The target is isopentenyl-diphosphate Delta-isomerase from Bacteroidales.

Target sequence: MNKDNNEELFPLVDEEGNIIGAATRGECHDGSKKLHPVIHLHVFNSKGELYLQKRPEWKDIQPGKWDTSVGGHVDLGESVEIALKREAQEELGISDFKPEILTHYIFESERERELVFAHKTIYDGVINPSEELDGGRFWSIDEIKEHLGKGVFTPNFESELQRIKLF

Starting minibinder: MELLKRFMKVGKIAYEYFLKAVEEGKNPEYYARVLIRYLRNVQTDFTEEELKEIADYLQELINQ

Backbone model:
Amino acid sequence: MNKDNNEELFPLVDEEGNIIGAATRGECHDGSKKLHPVIHLHVFNSKGELYLQKRPEWKDIQPGKWDTSVGGHVDLGESVEIALKREAQEELGISDFKPEILTHYIFESERERELVFAHKTIYDGVINPSEELDGGRFWSIDEIKEHLGKGVFTPNFESELQRIKLF
Amino acid sequence: MELLKRFMKVGKIAYEYFLKAVEEGKNPEYYARVLIRYLRNVQTDFTEEELKEIADYLQELINQ
């Protein structure tokens, strides 16, 4: 469980994604803002709708908001592809999908710096959200646009939409 | 031995986390798995047979 394990090892990377060291989750989030990789996956169905997960109300950060289909850290010793498949399985119960690489960029907040590897996929199979989520569903693009800037989605999701022109 | 020297050359930073975990009795098996995964996927200079030998060595340290 991500919340409980400050001792997990993350790779530290340069801006090109080359591994330059390692640090624990706690060390990466202690204000030092060490650059470490994360993955994002945007899951579309063939109708062009986007799956969003719902953060449970008990989360410390952005409780109850709708967020990117899949997101998580790359662990030390994982490639981006391995981490993507692991997180997709863990969060949405999906494994038989073909990801498309979109881009990578540096995200910085008060708490952390991340090298984000963004992907998308078209997936029409069964999605089984993790018990640690408050479910999820597909949203039409028009529905998402109507709710932008109203506190419905996480700021991270909204920022990525604009940055990479997802739609 | 030659294999251990090669391992220390590339595994040093994560190995220090492993040794600390052994000393404190706090999940050294996790750090051993992370080291082997790192050597398999990132530092691809090791055969699967060599990785098994390194894994056995790490397990011996845990069992002390």
């Amino acid at each position: 469980m991500n919340k409980d394990n400050n001792e997990e090892l993350f790779p530290l990377v340069d801006e090109e994604g080359n591994i330059i060291g390692a640090a624990t989750r706690g060390e990466c989030h202690d204000g030092s803002k060490k650059l470490h990789p994360v993955i994002h996956l945007h899951v579309f169905n063939s109708k062009g709708e986007l799956y969003l997960q719902k953060r449970p109300e008990w989360k410390d950060i952005q409780p109850g908001k709708w967020d990117t289909s899949v997101g998580g850290h790359v662990d030390l010793g994982e490639s981006v592809e391995i981490a993507l498949k692991r997180e997709a399985q863990e969060e949405l119960g999906i494994s038989d999908f073909k990801p498309e690489i979109l881009t990578h960029y540096i995200f910085e907040s008060e708490r952390e710096r991340e090298l984000v590897f963004a992907h998308k996929t078209i997936y029409d199979g069964v999605i089984n959200p993790s018990e640690e989520l408050d479910g999820g569903r597909f949203w039409s693009i028009d529905e998402i646009k109507e709710h932008l800037g109203k506190g419905v989605f996480t700021p991270n999701f909204e920022s990525e939409l604009q940055r990479i022109k997802l739609f | 031995m030659e294999l251990l020297k090669r391992f220390m050359k590339v595994g040093k930073i994560a190995y220090e986390y492993f040794l600390k975990a052994v000393e404190e009795g706090k999940n050294p098996e996790y750090y051993a798995r992370v080291l082997i995964r790192y050597l398999r996927n990132v530092q691809t200079d090791f055969t699967e047979e060599e990785l098994k030998e390194i894994a056995d060595y790490l397990q011996e340290l845990i069992n002390q």

Every structure and outcome here is a computed prediction, and none has been measured in the lab.

## Step 1: V34A

Val34, in the binder's third helix, rests against the target's Leu76. The V34A variant is a worse predicted binder than the starting design, which remains the working design. No reliable bound structure emerges, perhaps because alanine is too short to keep that hydrophobic contact.

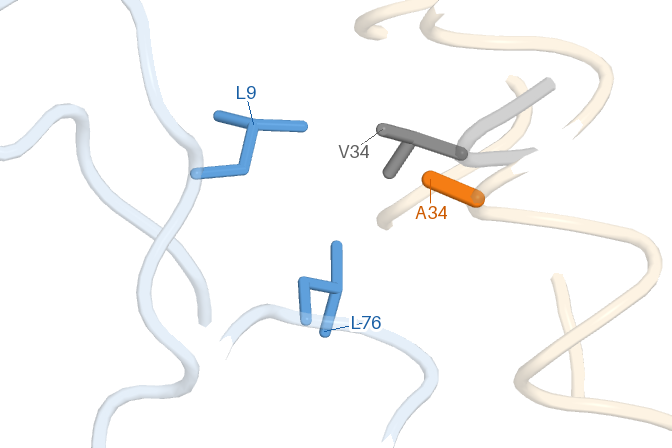
V34A beside target Leu9 and Leu76, with the old side chain gray, the new one orange and target residues blue. In every panel, a dashed line is a polar contact in that particular model; the text counts only contacts that most of the models share.

## Step 2: Y30N and V34F

Binder Tyr30 lies against target Glu8 and hydrogen-bonds to the backbone of target Leu9, while Val34 meets target Leu76. With Y30N and V34F, predicted affinity falls. The binding mode becomes uncertain, and either losing the tyrosine or crowding position 34 could be responsible.

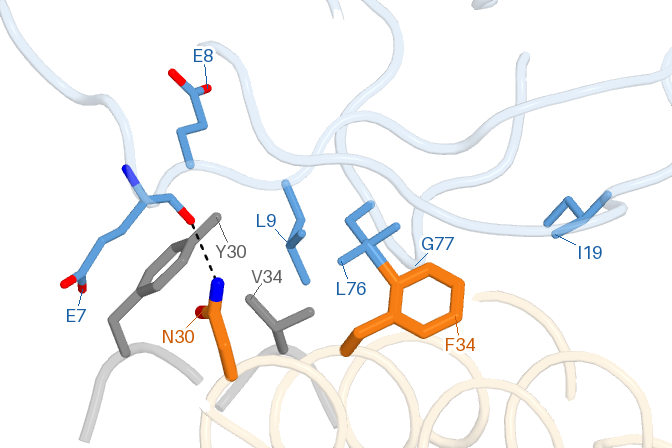
Y30N and V34F, with target Glu8, Leu9 and Leu76.

## Step 3: Y17F

Tyr17, in the binder's second helix, touches target Leu9 and Thr24 and hydrogen-bonds to target Glu27. Y17F removes its hydroxyl, and the computed effect is neutral, so tyrosine stays. Phenylalanine loses the hydrogen bond but contacts target Leu9 and Ala22, suggesting that the ring matters more than the hydroxyl.

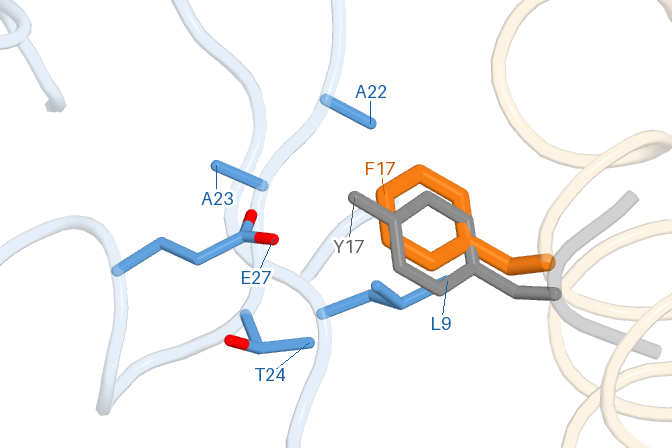
Y17F among target Leu9, Ala22, Thr24 and Glu27.

## Step 4: K12R

Binder Lys12, in the second helix, makes no lasting contact with the target. Given K12R, the variant is expected to roughly equal the working design, and lysine stays. Arginine keeps the positive charge and also finds no regular partner.

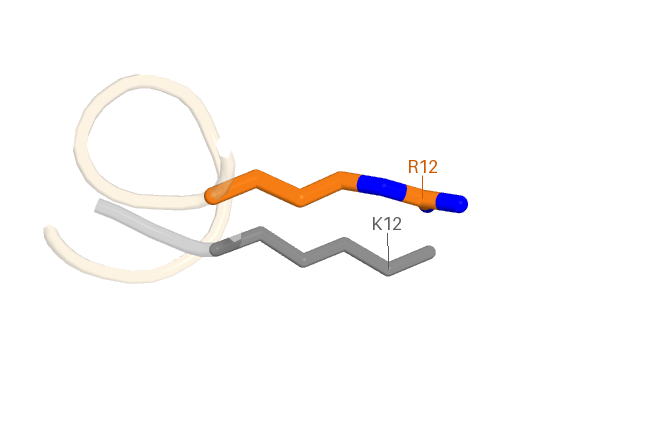
K12R, with no target residue near enough to draw.

## Step 5: Y17A and L61I

Y17A removes the binder side chain that meets target Leu9, Thr24 and Glu27, while L61I changes a fourth-helix residue outside the interface. The variant is a worse predicted binder than the working design. It has no dependable placement on the target. The missing ring is a plausible cause, though this pair cannot separate the edits.

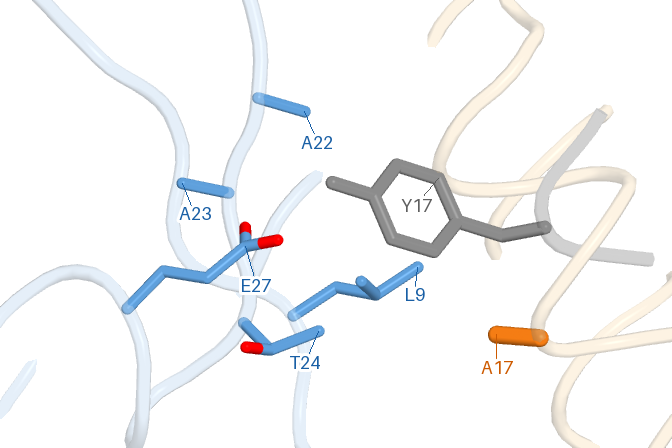
Y17A near target Leu9, Thr24 and Glu27.

## Step 6: V42M

Val42, in the binder's third helix, touches the target's loop residues Ile19 and Gly77. V42M is predicted to gain affinity and joins the working design. Methionine's only steady contact here is Gly77, so the contacts do not explain the gain.

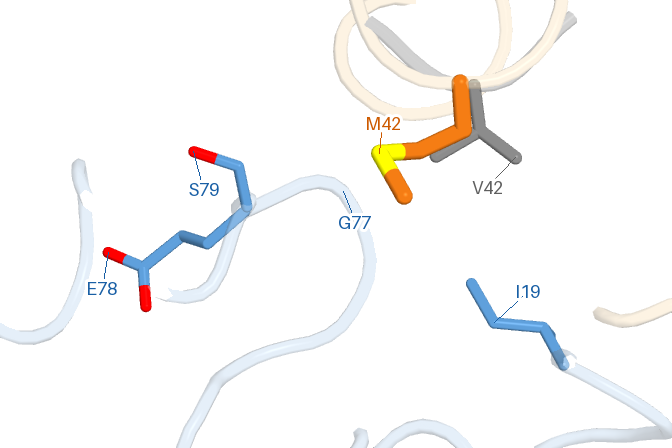
V42M with target Ile19, Gly77, Glu78 and Ser79.

## Step 7: Y31T and M42E

Binder Tyr31 hydrogen-bonds to the backbone of target Glu7 and leans on target Leu9, while Met42 meets target Gly77. For Y31T with M42E, the computed verdict is strongly unfavorable. No convincing complex forms. Threonine probably lacks tyrosine's reach, and glutamate may be repelled by target Glu78.

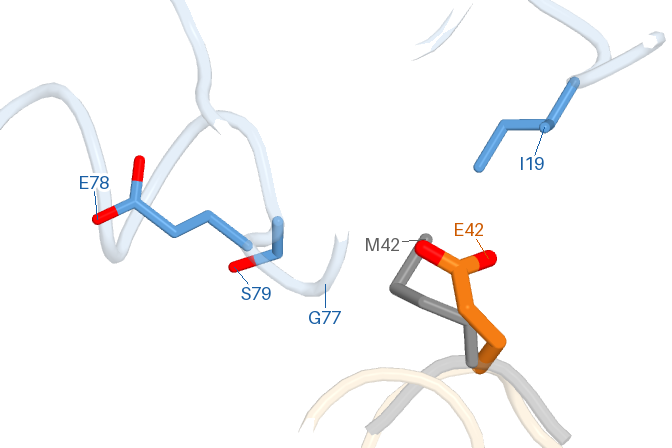
M42E laid onto the earlier design's pose, near target Ile19, Gly77 and Glu78.

## Step 8: E16D

Glu16, in the binder's second helix, has no consistent target partner. Given E16D, the variant is expected to surpass the working design, and the edit is kept. Aspartate carries the same charge on a shorter side chain and makes no steady contact either, leaving the gain unexplained.

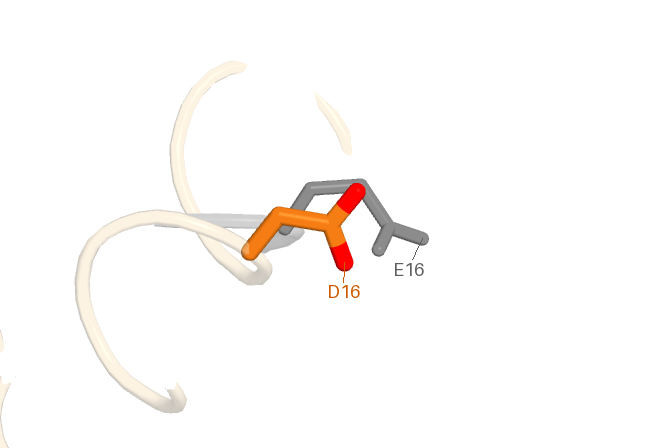
E16D, with no target residue within drawing range.

## Step 9: M42L

M42L puts a branched side chain where the binder's flexible Met42 meets target Gly77. The variant is a far worse predicted binder than the working design. Its position on the target is unresolved, so leucine may fit poorly in this version of the interface, despite being similarly hydrophobic.

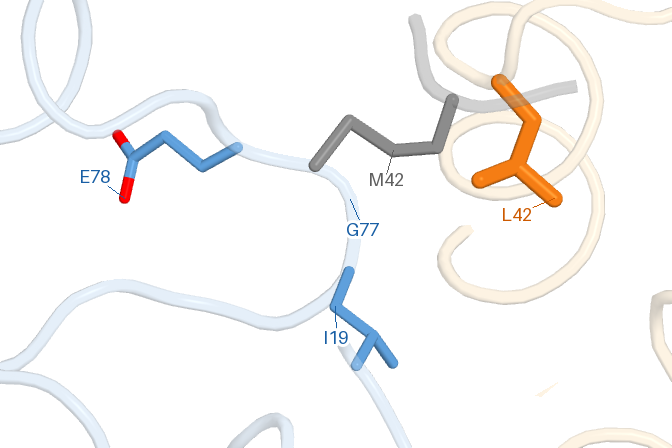
M42L beside target Ile19, Gly77 and Glu78.

## Step 10: F7M and Y17A

Binder Phe7 is a loop residue without steady target contacts, whereas Tyr17 engages target Leu9, Thr24 and Glu27. With F7M and Y17A, the variant loses predicted affinity. Met7 stays out of the interface and Ala17 only grazes target Leu9, which fits a cost from losing the ring.

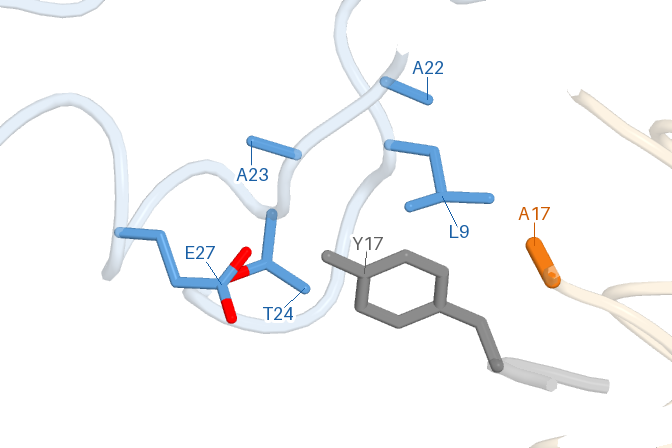
Y17A with target Leu9, Ala22, Thr24 and Glu27.

## Step 11: V10G and K52E

Neither Val10, in the binder's second helix, nor Lys52, in its fourth, regularly touches the target. The modelled effect of V10G with K52E is favorable, and both carry forward. Neither new residue makes a lasting contact, but binder Ile13 regains one with target Ala22 that it had at the start. The helix may settle differently, though neither edit can be credited alone.

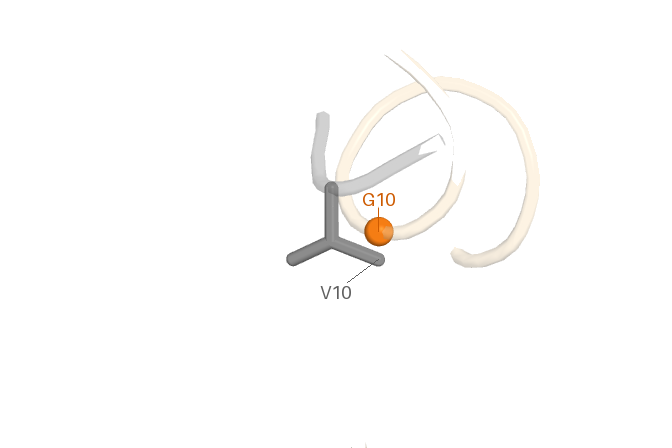
V10G, with no target residue close enough to show.

## Step 12: V34T and Y38R

Binder Val34 and Tyr38 both press against target Leu76, and Tyr38 also covers target Gly77. Given V34T and Y38R, the variant is expected to fall far short of the working design. No clear binding mode remains, possibly because polar and charged groups make poor partners for a leucine.

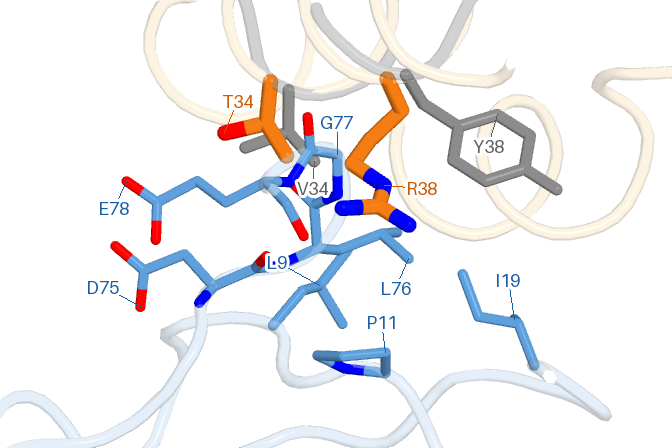
V34T and Y38R laid onto the earlier design's pose, around target Leu76 and Gly77.

## Step 13: R37S and Y38W

Binder Arg37 hydrogen-bonds to the backbone of target Leu76 and touches target Gly77 and Glu78, while Tyr38 sits on the same loop. The R37S and Y38W variant is a much worse predicted binder than the working design. It cannot be placed reliably. Serine may be too short for the hydrogen bond, tryptophan too bulky for the loop, or both.

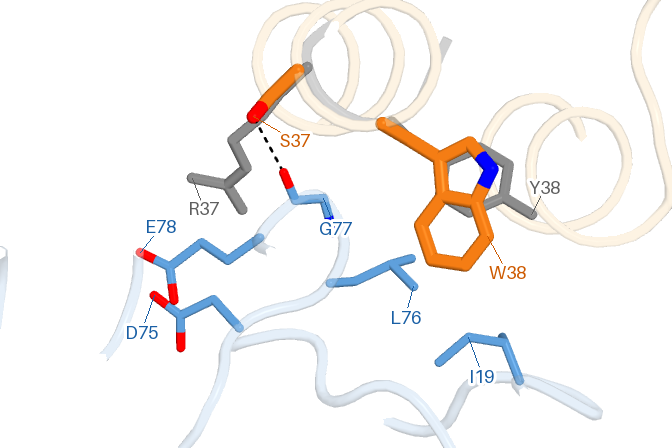
R37S and Y38W beside target Leu76, Gly77 and Glu78.

## Step 14: Y17A

Y17A now comes alone, trimming the binder side chain that contacts target Leu9, Thr24 and Glu27. Predicted affinity drops sharply, and no well-defined complex remains. Since phenylalanine was tolerated earlier, the likely need here is a broad ring against the target's hydrophobic Leu9.

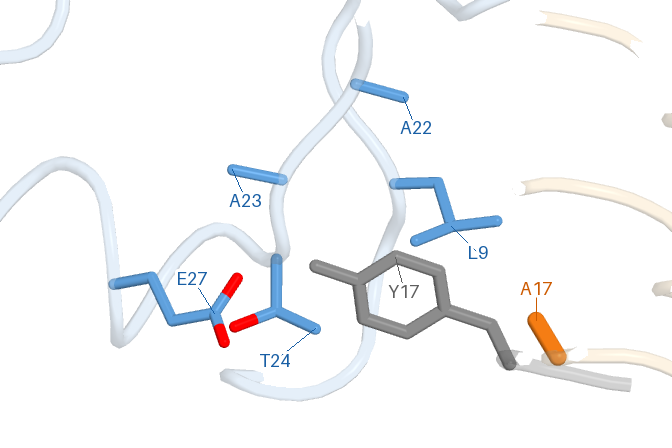
Y17A facing target Leu9, Ala22, Thr24 and Glu27.

## Step 15: I13Y and M42L

In the working design, Ile13 touches target Gly21, Ala22 and Leu76, and Met42 touches target Ile19, Gly77 and Glu78. For I13Y with M42L, the computed call is favorable, and both edits are kept.

Tyr13 lies along the target from Ile19 to Ala22 and hydrogen-bonds to the backbone of Ile20 in that strand. Leu42 meets target Gly77, Glu78 and Ser79. Binder Lys9, Tyr17 and Asn41 pick up target Ile19, Ala22 and Ile82, respectively, while Tyr17 keeps only its hydrogen bond with target Glu27.

Target Gly21 has no side chain, which may let a ring lie flat on the strand. M42L alone fared badly, so its effect seems to depend on the surrounding design, which has also gained Gly10 and Glu52 since then.

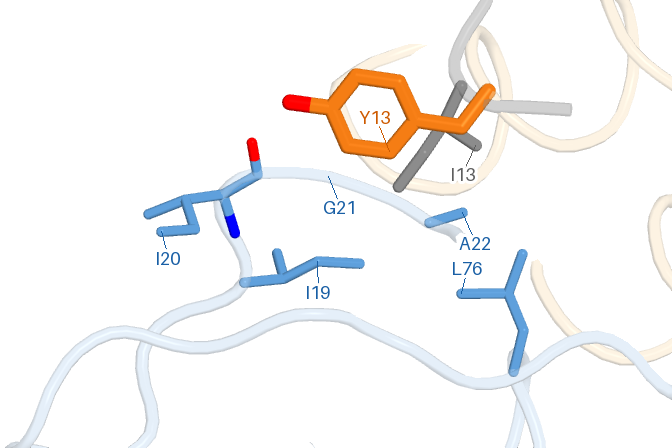
I13Y with target Ile19, Ile20, Gly21, Ala22 and Leu76.

## Step 16: Y13E and L42M

Binder Tyr13 covers target Ile19 to Ala22, and Leu42 covers target Gly77 to Ser79. Given Y13E and L42M, binding is expected to fall far below that of the working design.

Glu13 keeps only target Gly21 and Ala22, without the hydrogen bond, and Met42 returns to target Ile19, Gly77 and Glu78. Binder Val34 gains target Leu9, but the contacts just gained by binder Lys9, Tyr17 and Asn41 disappear. A charged group probably covers the strand poorly, though L42M may share the blame.

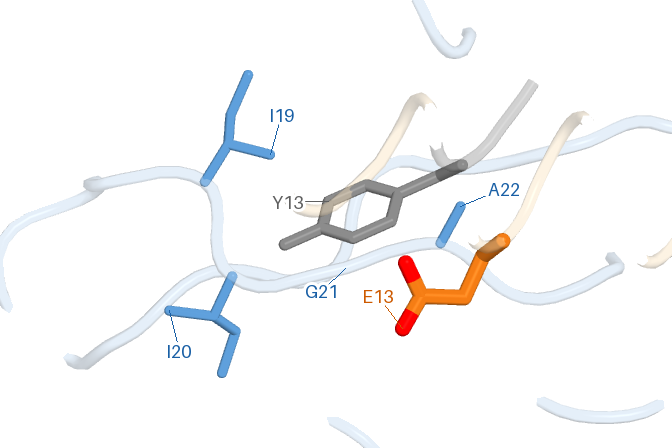
Y13E along target Ile19 to Ala22.

## Step 17: Y13P

Y13P alone replaces the binder tyrosine that lies on the target strand and bonds to its backbone. The variant is a far worse predicted binder than the working design, with no trustworthy bound arrangement. Proline offers neither an aromatic face nor a hydroxyl, and it may also distort the second helix.

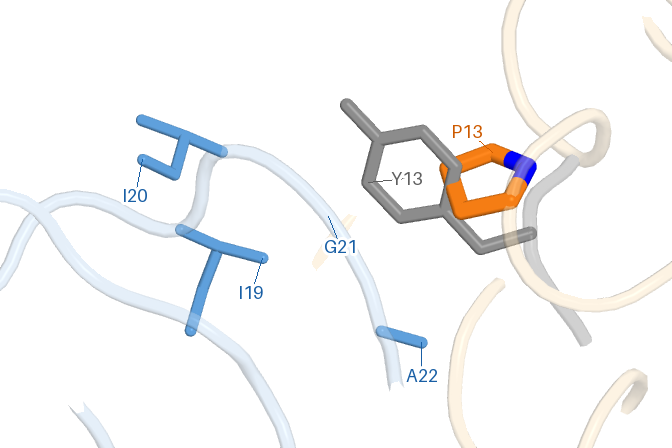
Y13P beside target Ile19 to Ala22.

## Step 18: R37T

Binder Arg37 still hydrogen-bonds to the backbone of target Leu76 and touches target Gly77. R37T brings a large predicted loss of affinity, so arginine stays. The variant finds no settled position, plausibly because threonine cannot reach the loop's backbone.

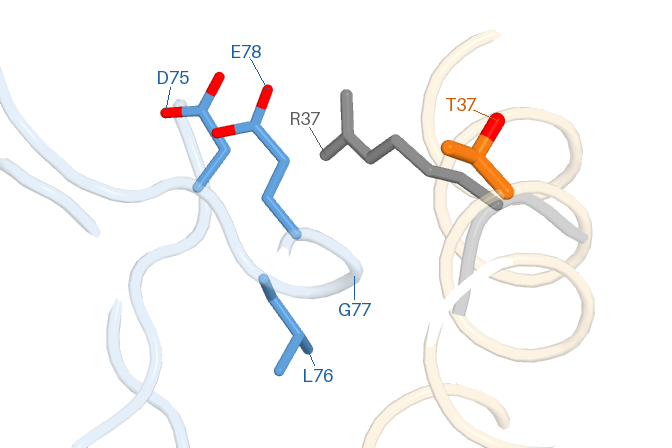
R37T laid onto the earlier design's pose, near target Asp75 to Glu78.

## What this target wants

The best design carries V10G, I13Y, E16D, V42L and K52E, and is predicted to bind far better than the start.

Final sequence: MELLKRFMKGGKYAYDYFLKAVEEGKNPEYYARVLIRYLRNLQTDFTEEELEEIADYLQELINQ

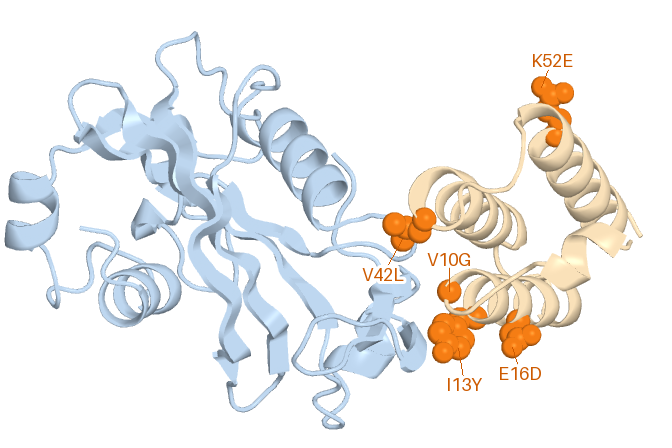
The final complex, with the target pale blue, the binder pale orange and side chains that differ from the start as orange spheres.

The predictions favor two aromatic residues on the binder's second helix. Tyr13 covers the target strand around Gly21 and bonds to its backbone, while tyrosine or phenylalanine at position 17 covers target Leu9.

On the third helix, they favor a compact hydrophobic Val34 against target Leu76 and a long hydrogen-bond donor, Arg37, reaching that residue's backbone. Binder Tyr30, Tyr31 and Tyr38 look worth keeping, though each was changed only alongside another edit. Binder Asn41 bonds to the backbone of target Gly77 and was never varied. Position 42 appears to suit a hydrophobic side chain, with methionine favored early and leucine succeeding only alongside Tyr13.

The predictions argue against alanine at binder positions 17 or 34, proline at 13 and a short side chain at 37. Less certainly, since the evidence comes from paired edits, they also discourage glutamate at 13 or 42 and arginine at 38.